Nanobody variants against a MaoC-like domain-containing protein

The target is a MaoC-like domain-containing protein from Actinomycetes. The site considered here consists mostly of loops, with a few residues contributed by helices.

Target sequence: MTQAQTLAKGDILAEDTHLITRESLVRYAGAAGDFNSIHYSDQAAKDAGLPGVLAHGMLTGALALQTVIDWLGGDSTRIRSYETRFTRPVVVDASAGAKVVVTAKVGKVEDDSIRVDLVVKCDDTTVLGKTQATVAR

Starting binder, a nanobody (VHH): QLQLVESGGGLVQAGGSLRLSCTASGSHWMMGWFRQGPGKEREFVASIFWDDPDSYYADSVKGRFTISRDNAKNTLYLQMNSLKSEDTAVYYCAAYNYDSGFIDQQHWGKGTRVTVSS

In silico complex, binder last:
């Protein structure tokens, strides 16, 4: 992946598929301190009127940003800002998990930065809106 | 802060119908109805995604209740048909959103009372 030479609006920078599992959610709950039972209990999700056990919204947001960091060769210090909007939950099946596909593309090129636009989908449905990172050149 | 106002409750004969409404002020991605009968815990009734037609129902109300929405008015509806005495409850409108990147607990209205007489 060529990062720096000539970037134009619309260029695809990266595309990753992230598998979220029920084990992933347990690990994230511990790391983030978010133990809401809708992230691990099918009964709790059902009682709350939800379609199933949900991934943490922040985990999904973090996976989208990880795609940008990986494109940068791991240099997260180039990230100036990140914004996202949580628009649809990610349901994590007990056996199949959930596959989250992240596409990073050039949204705007500035003299000292690049805006990276992220399209984030699960089951071919967008789950994060207005997802953008600003990266120092 | 998300705020919810329910209306439409009342007294109705068994076998009858009633329509509940709930207007929300604020953003959310799903809304639903819950109810609490006398001496019972609050229980799920129905829910609907705000951006597509997917909806979910408790087994006890399937085929009798229909949840719907009017996105322009930010209003949720519950059409209740073939009402039974077991449907007597305070009905609460609920909404689901993300605050500060966490899935927030459900926000609740003050409720509207439905009484089904034999």
């Amino acid at each position: 992946m060529t990062q720096a030479q000539t970037l134009a609006k619309g260029d695809i920078l990266a595309e990753d598929t992230h598998l979220i599992t029920r084990e992933s959610l347990v690990r994230y709950a511990g790391a983030a301190g978010d133990f809401n039972s809708i992230h691990y209990s099918d009964q709790a999700a059902k009682d709350a009127g939800l379609p199933g056990v949900l991934a943490h919204g922040m985990l999904t947001g973090a996976l989208a940003l990880q795609t940008v960091i990986d494109w940068l060769g791991g240099d997260s210090t180039r990230i100036r800002s990140y914004e996202t909007r949580f628009t649809r939950p990610v349901v994590v099946d007990a056996s199949a998990g959930a596959k989250v596909v992240v596409t990073a593309k050039v949204g705007k090129v500035e003299d000292d930065s690049i805006r990276v636009d992220l399209v984030v989908k699960c089951d071919d449905t967008t789950v994060l809106g207005k997802t953008q990172a600003t990266v120092a050149r | 802060q998300l705020q919810l106002v329910e209306s439409g409750g009342g007294l109705v004969q068994a076998g009858g119908s009633l329509r509940l409404s709930c207007t929300a002020s604020g953003s959310h991605w799903m809304m639903g109805w819950f109810r609490q009968g006398p001496g019972k815990e609050r229980e799920f009734v129905a829910s609907i995604f705000w951006d597509d037609p997917d909806s979910y129902y408790a087994d006890s109300v399937k085929g009798r209740f229909t949840i719907s929405r009017d996105n322009a008015k930010n209003t949720l509806y519950l059409q209740m048909n073939s009402l039974k005495s077991e449907d007597t409850a305070v009905y609460y409108c609920a909404a689901y959103n993300y605050d500060s990147g966490f899935i927030d607990q459900q926000h609740w209205g003050k409720g509207t009372r439905v009484t089904v007489s034999s």

All structures and verdicts on binding here are predictions drawn from modelled interfaces, not measurements. Residues are numbered sequentially along each chain, without an antibody numbering scheme, and every change is in the binder.

In the starting design, binder S47 and Y96 form hydrogen bonds to the backbone of target G49 and A48, respectively. Binder W29, F49 and Y98 lie along the target loop from F86 to P89, and binder D51, D52 and D54 form salt bridges with target R88.

1. With Y96H, the modelled interface deteriorates relative to the starting design. The tyrosine bonds to the backbone of target A48 and rests against target L50, whereas the shorter histidine only grazes target N36 and I38. The pose shifts, and new contacts elsewhere, such as binder F102 with target M58, do not make up the loss. Histidine probably lacks the reach this position needs.

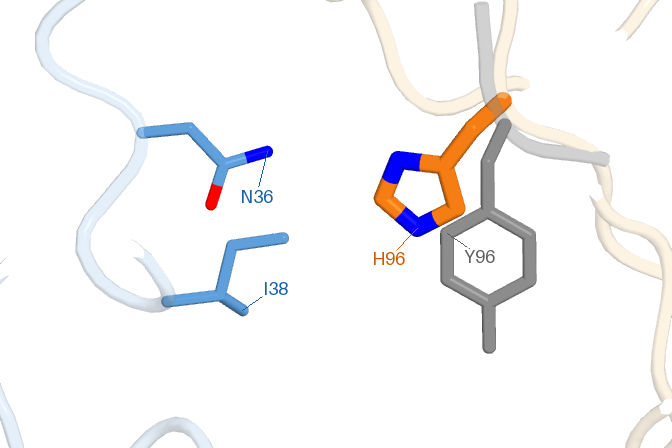
Y96H near target N36 and I38, with the old binder laid onto the new pose, the old side chain in gray, the new one in orange and target residues in blue. Only one of the repeated predictions is pictured each time, with dashes for its possible hydrogen bonds; the description keeps to bonds found in a majority of the models.

2. Y96R leaves the modelled interface about the same. Arginine also gives up the hydrogen bond to target A48, but it stays against target L50 and reaches I38, while binder F102, I103 and D104 add contacts. A long side chain that covers L50 may therefore be an adequate substitute. The starting design remains the best design so far.

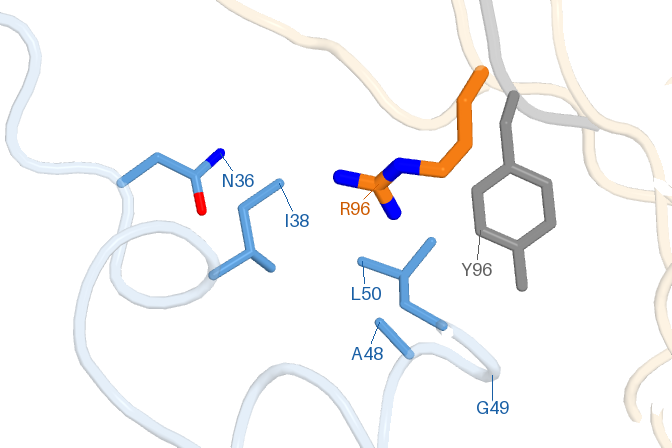
Y96R with target N36, I38, A48, G49 and L50.

3. S47F makes the modelled interface deteriorate sharply. The serine donates a hydrogen bond to the backbone of target G49, and with phenylalanine in its place the binder has no reliable pose. The ring cannot make that bond and is probably too bulky for so close an approach to the target backbone.

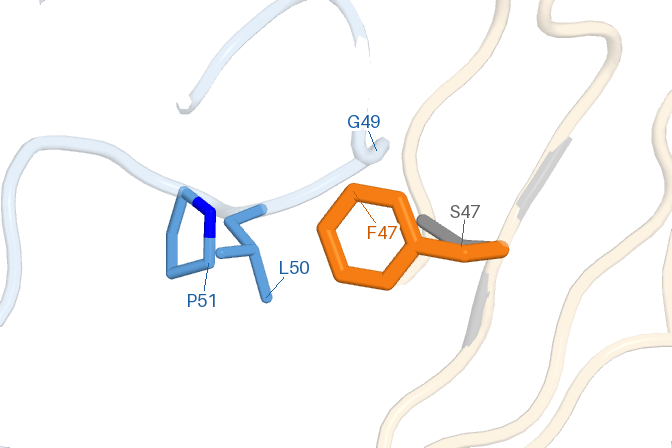
S47F laid onto the earlier design's pose, beside target G49, L50 and P51.

4. Under S47D+Y98F, the modelled interface deteriorates greatly. Beforehand, binder S47 bonds to target G49 and binder Y98 touches target F86; afterwards, the binder cannot be placed with confidence. A negative charge facing a backbone carbonyl is a plausible cause, though its effect cannot be separated from the loss of the tyrosine hydroxyl.

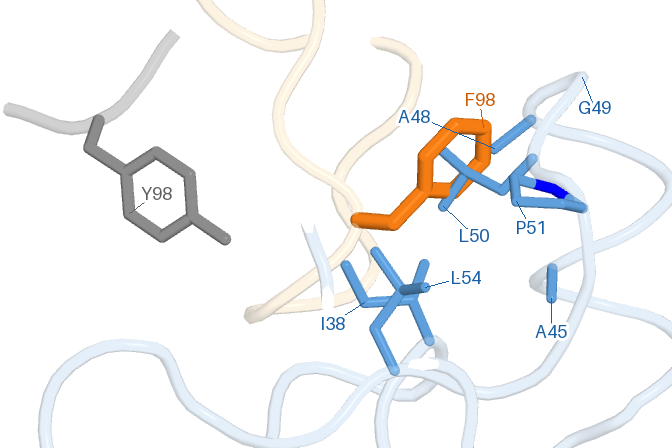
Y98F laid onto the earlier design's pose, with target residues including I38, A48, L50 and L54.

5. With D52S+F102G, the modelled interface improves. Binder position 52 loses its salt bridge to target R88 and keeps no stable contact. At binder position 102, a ring resting on target D34 gives way to a glycine that lightly brushes target G57, M58 and F86. Binder W29 gains target L50, while binder F49 loses target P89. Removing the ring may let the binder loop settle more comfortably, but neither change is tested alone. Both are carried forward.

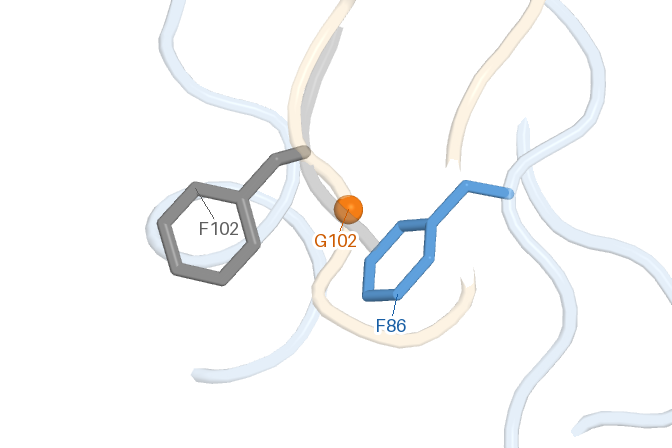
F102G near target F86, with the old binder laid onto the new pose.

6. Y98H+Q106W causes a large deterioration of the modelled interface. In the best design so far, Y98 spans target F86, T87 and R88, of which histidine retains only F86. The tryptophan bonds to the backbone of target A48 and leans on target L50, where glutamine made only a glancing contact with A48. Meanwhile, binder Y96 loses its own bond to A48 and binder W29 leaves L50, which suggests that the tryptophan competes with existing contacts.

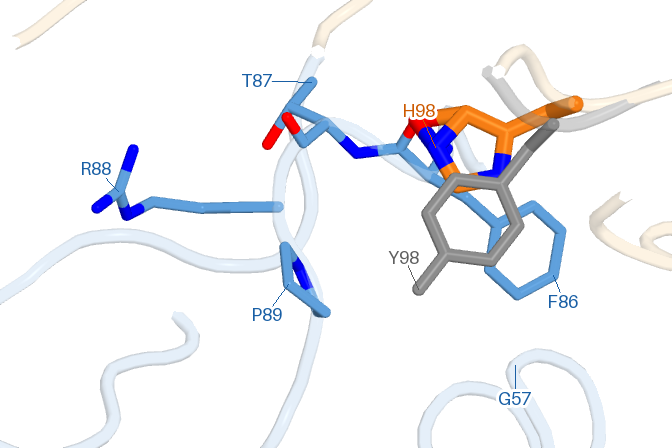
Y98H with target G57 and F86 to P89.

7. When Q106Y is made alone, the modelled interface deteriorates. Unlike the glutamine, the tyrosine sits firmly against target A48 and bonds to its backbone. However, binder W29, M30 and Y98 lose their contacts with target L50, P51 and T87, respectively, although binder F49 regains target P89. An aromatic ring here seems to gain a local bond at the expense of the wider fit.

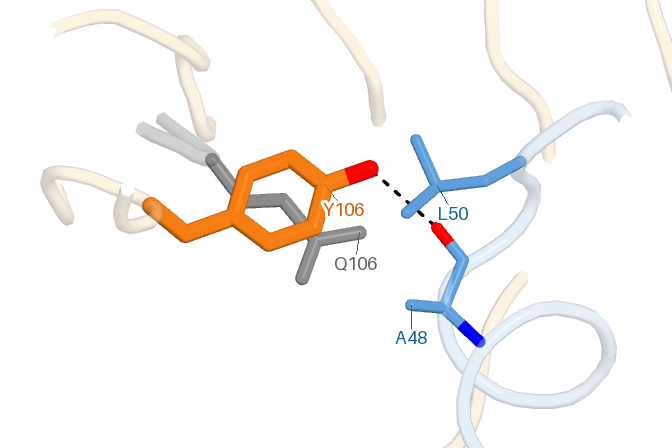
Q106Y beside target A48 and L50.

8. Y98N makes the modelled interface deteriorate. Asparagine keeps the contact with target F86 and adds a hydrogen bond to its backbone, but no longer covers target T87 and R88. Binder W29 picks up T87 without rescuing the result. The broad surface of tyrosine appears to be worth more along this loop than the added bond.

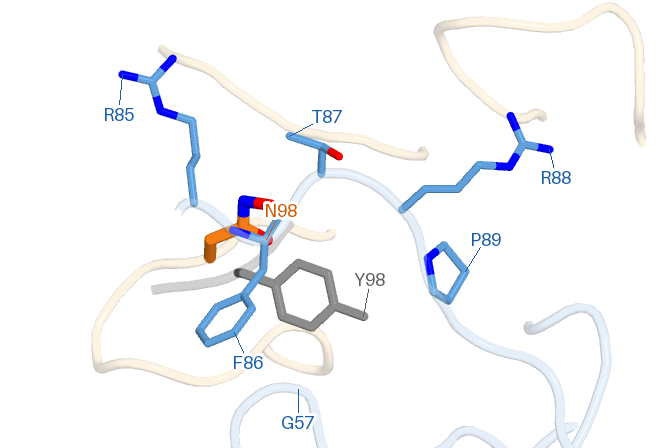
Y98N with target G57 and R85 to P89.

9. With S47T+Y96E+Y98I, the modelled interface deteriorates severely. The replaced residues supply the hydrogen bonds to target G49 and A48 and the cover over target F86 to R88, and no dependable pose emerges without them. Threonine keeps a hydroxyl but adds a branch, glutamate cannot donate to a carbonyl, and isoleucine lacks a flat ring. Any of these could contribute.

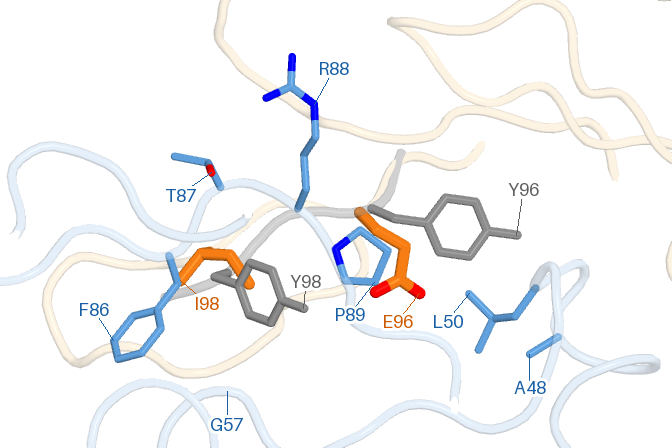
Y98I and Y96E laid onto the earlier design's pose, with target A48, L50, G57 and F86 to P89.

10. W29I+S47W+G102T brings a steep deterioration of the modelled interface. In the best design so far, W29 bridges target L50, L54 and P89, binder S47 fits against target G49, and binder G102 lies close to target G57. The variant's placement is too uncertain to assign contacts. Tryptophan at position 47 recalls the failure of S47F, although the other changes may also do harm.

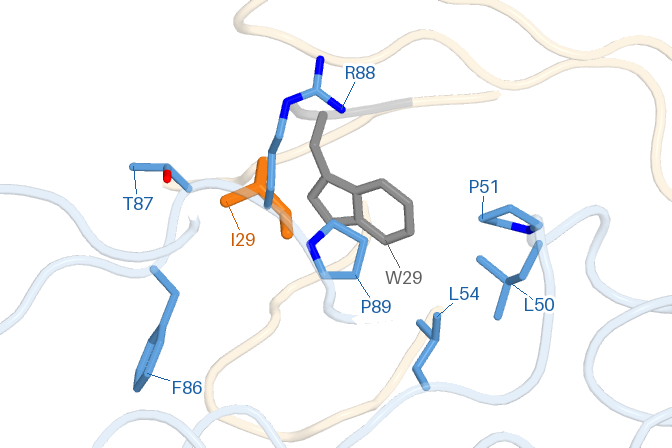
W29I with target L50, P51, L54 and F86 to P89.

11. With D104P, the modelled interface improves greatly. Both side chains rest on target I38, so the contact gains appear elsewhere: binder W29 extends to target T87 and R88, and binder F49 recovers target P89. A nonpolar residue probably suits the isoleucine better than a carboxylate does, and proline may also reshape the binder loop. D104P joins D52S+F102G in the best design so far.

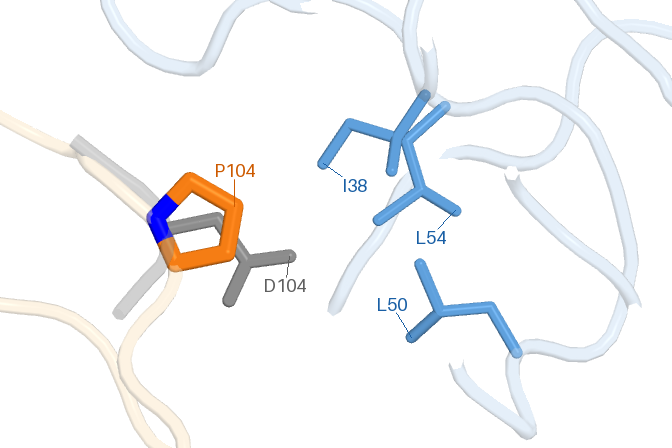
D104P with target I38, L50 and L54.

12. After S100E, the modelled interface is essentially unchanged. Serine and glutamate alike only skim target F86, so this position probably has room for a longer, charged side chain while contributing little. The change is not kept.

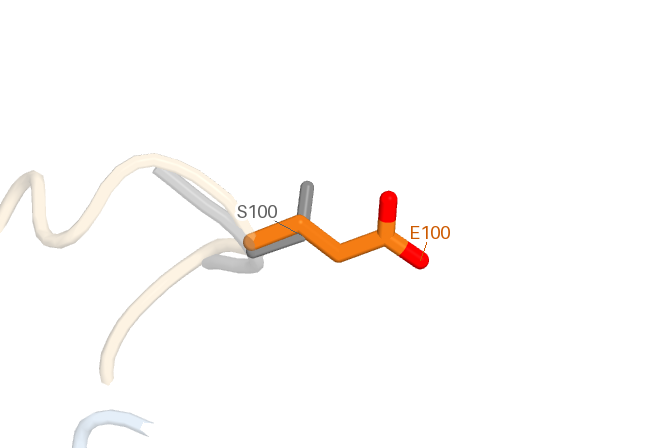
S100E, with no target residue close enough to be drawn.

13. S47N+D51S+Y98W makes the modelled interface deteriorate markedly. Asparagine preserves the bond to target G49, and tryptophan contacts target G57, F86, T87 and P89 and bonds to the T87 backbone. Target R88, however, loses its salt bridge with binder D51 and its contacts with binder positions 29 and 98, pairing instead with binder S52 and D54. That rearrangement may be costly, but the contacts do not clearly explain so large a decline.

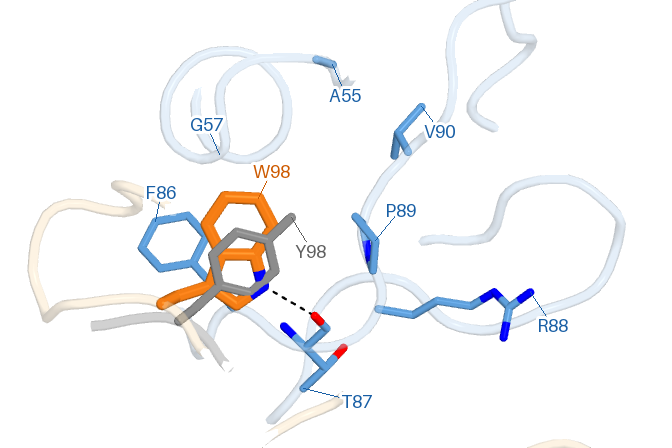
Y98W with target A55, G57 and F86 to V90.

14. Under D51E+G101Y+G102S, the modelled interface deteriorates sharply. Glutamate retains the charge of binder D51 yet loses the salt bridge to target R88, suggesting that side-chain length matters. The new tyrosine hardly reaches target M58, and the serine presses on target F86, which both glycines only brushed. Binder W29 and Y98 also lose contacts along target T87 to P89. The share of each change is unresolved.

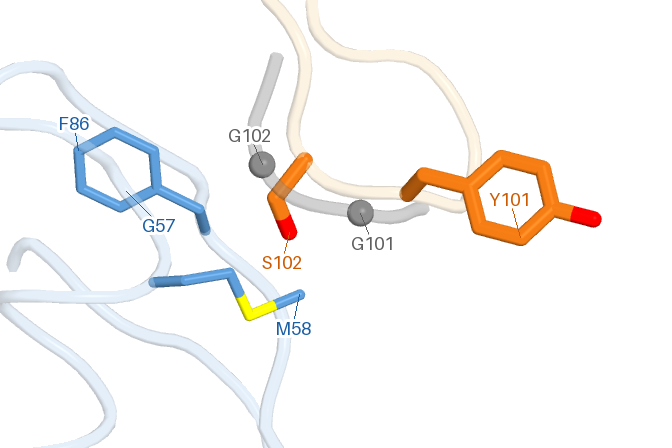
G102S and G101Y near target G57, M58 and F86.

15. With F49W+P104F+Q106L, the modelled interface improves. Tryptophan keeps the contacts of binder F49 with target P51, R88 and P89. Phenylalanine covers target I38, L50 and L54, where proline reached only I38. Leucine makes no lasting contact, giving up the bond to target A48 that glutamine forms in the best design so far. Binder Y98 leaves target R88, meets target G57 and bonds to the backbone of target A55. Fuller coverage of the hydrophobic patch is a plausible reason for the gain, but no change is isolated. All three are kept.

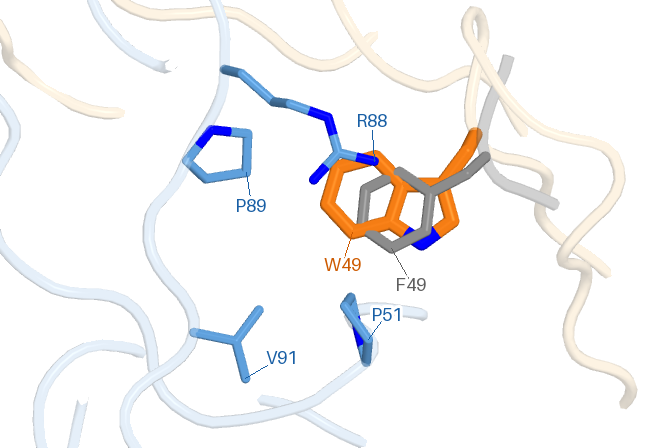
F49W with target P51, R88, P89 and V91.

Variant 15 is the best design overall and differs from the start by F49W+D52S+F102G+D104F+Q106L. Its modelled interface is greatly improved over the starting one and is predicted with confidence.

Final sequence: QLQLVESGGGLVQAGGSLRLSCTASGSHWMMGWFRQGPGKEREFVASIWWDSPDSYYADSVKGRFTISRDNAKNTLYLQMNSLKSEDTAVYYCAAYNYDSGGIFQLHWGKGTRVTVSS

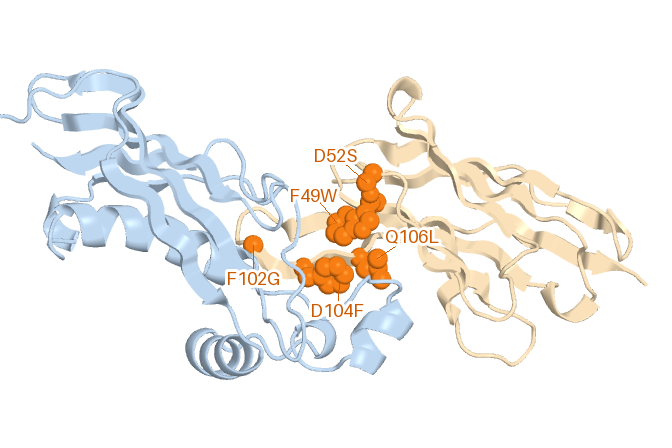
The final complex, with the target in pale blue, the binder in pale orange and the side chains that differ from the start as orange spheres.

The predictions favor a binder that covers this target's nonpolar surfaces while bonding to its exposed backbone. Target I38, L50 and L54 are best met by a nonpolar residue at binder position 104, with tryptophan at 29 linking that patch to the target loop around P89. An aromatic residue at binder position 49 covers target P51, R88 and P89, and aspartate at binder position 51 pairs with R88. The backbone bonds come from a small serine at 47 to target G49, tyrosines at 96 and 98 to target A48 and A55, and glycine at 102 to target G57. Arginine is tolerated at 96. Binder M30, F34, F44 and Y56 line target A48 to P51, but are never varied.

The predictions disfavor a bulky residue at binder position 47, shorter polar replacements for the tyrosines at 96 and 98, aspartate at 104 and an aromatic ring at 106. Replacing binder W29, D51 or G102 also looks risky, although that evidence comes only from combined changes. In these models, an added hydrogen bond does not pay when it costs broader contact across the site.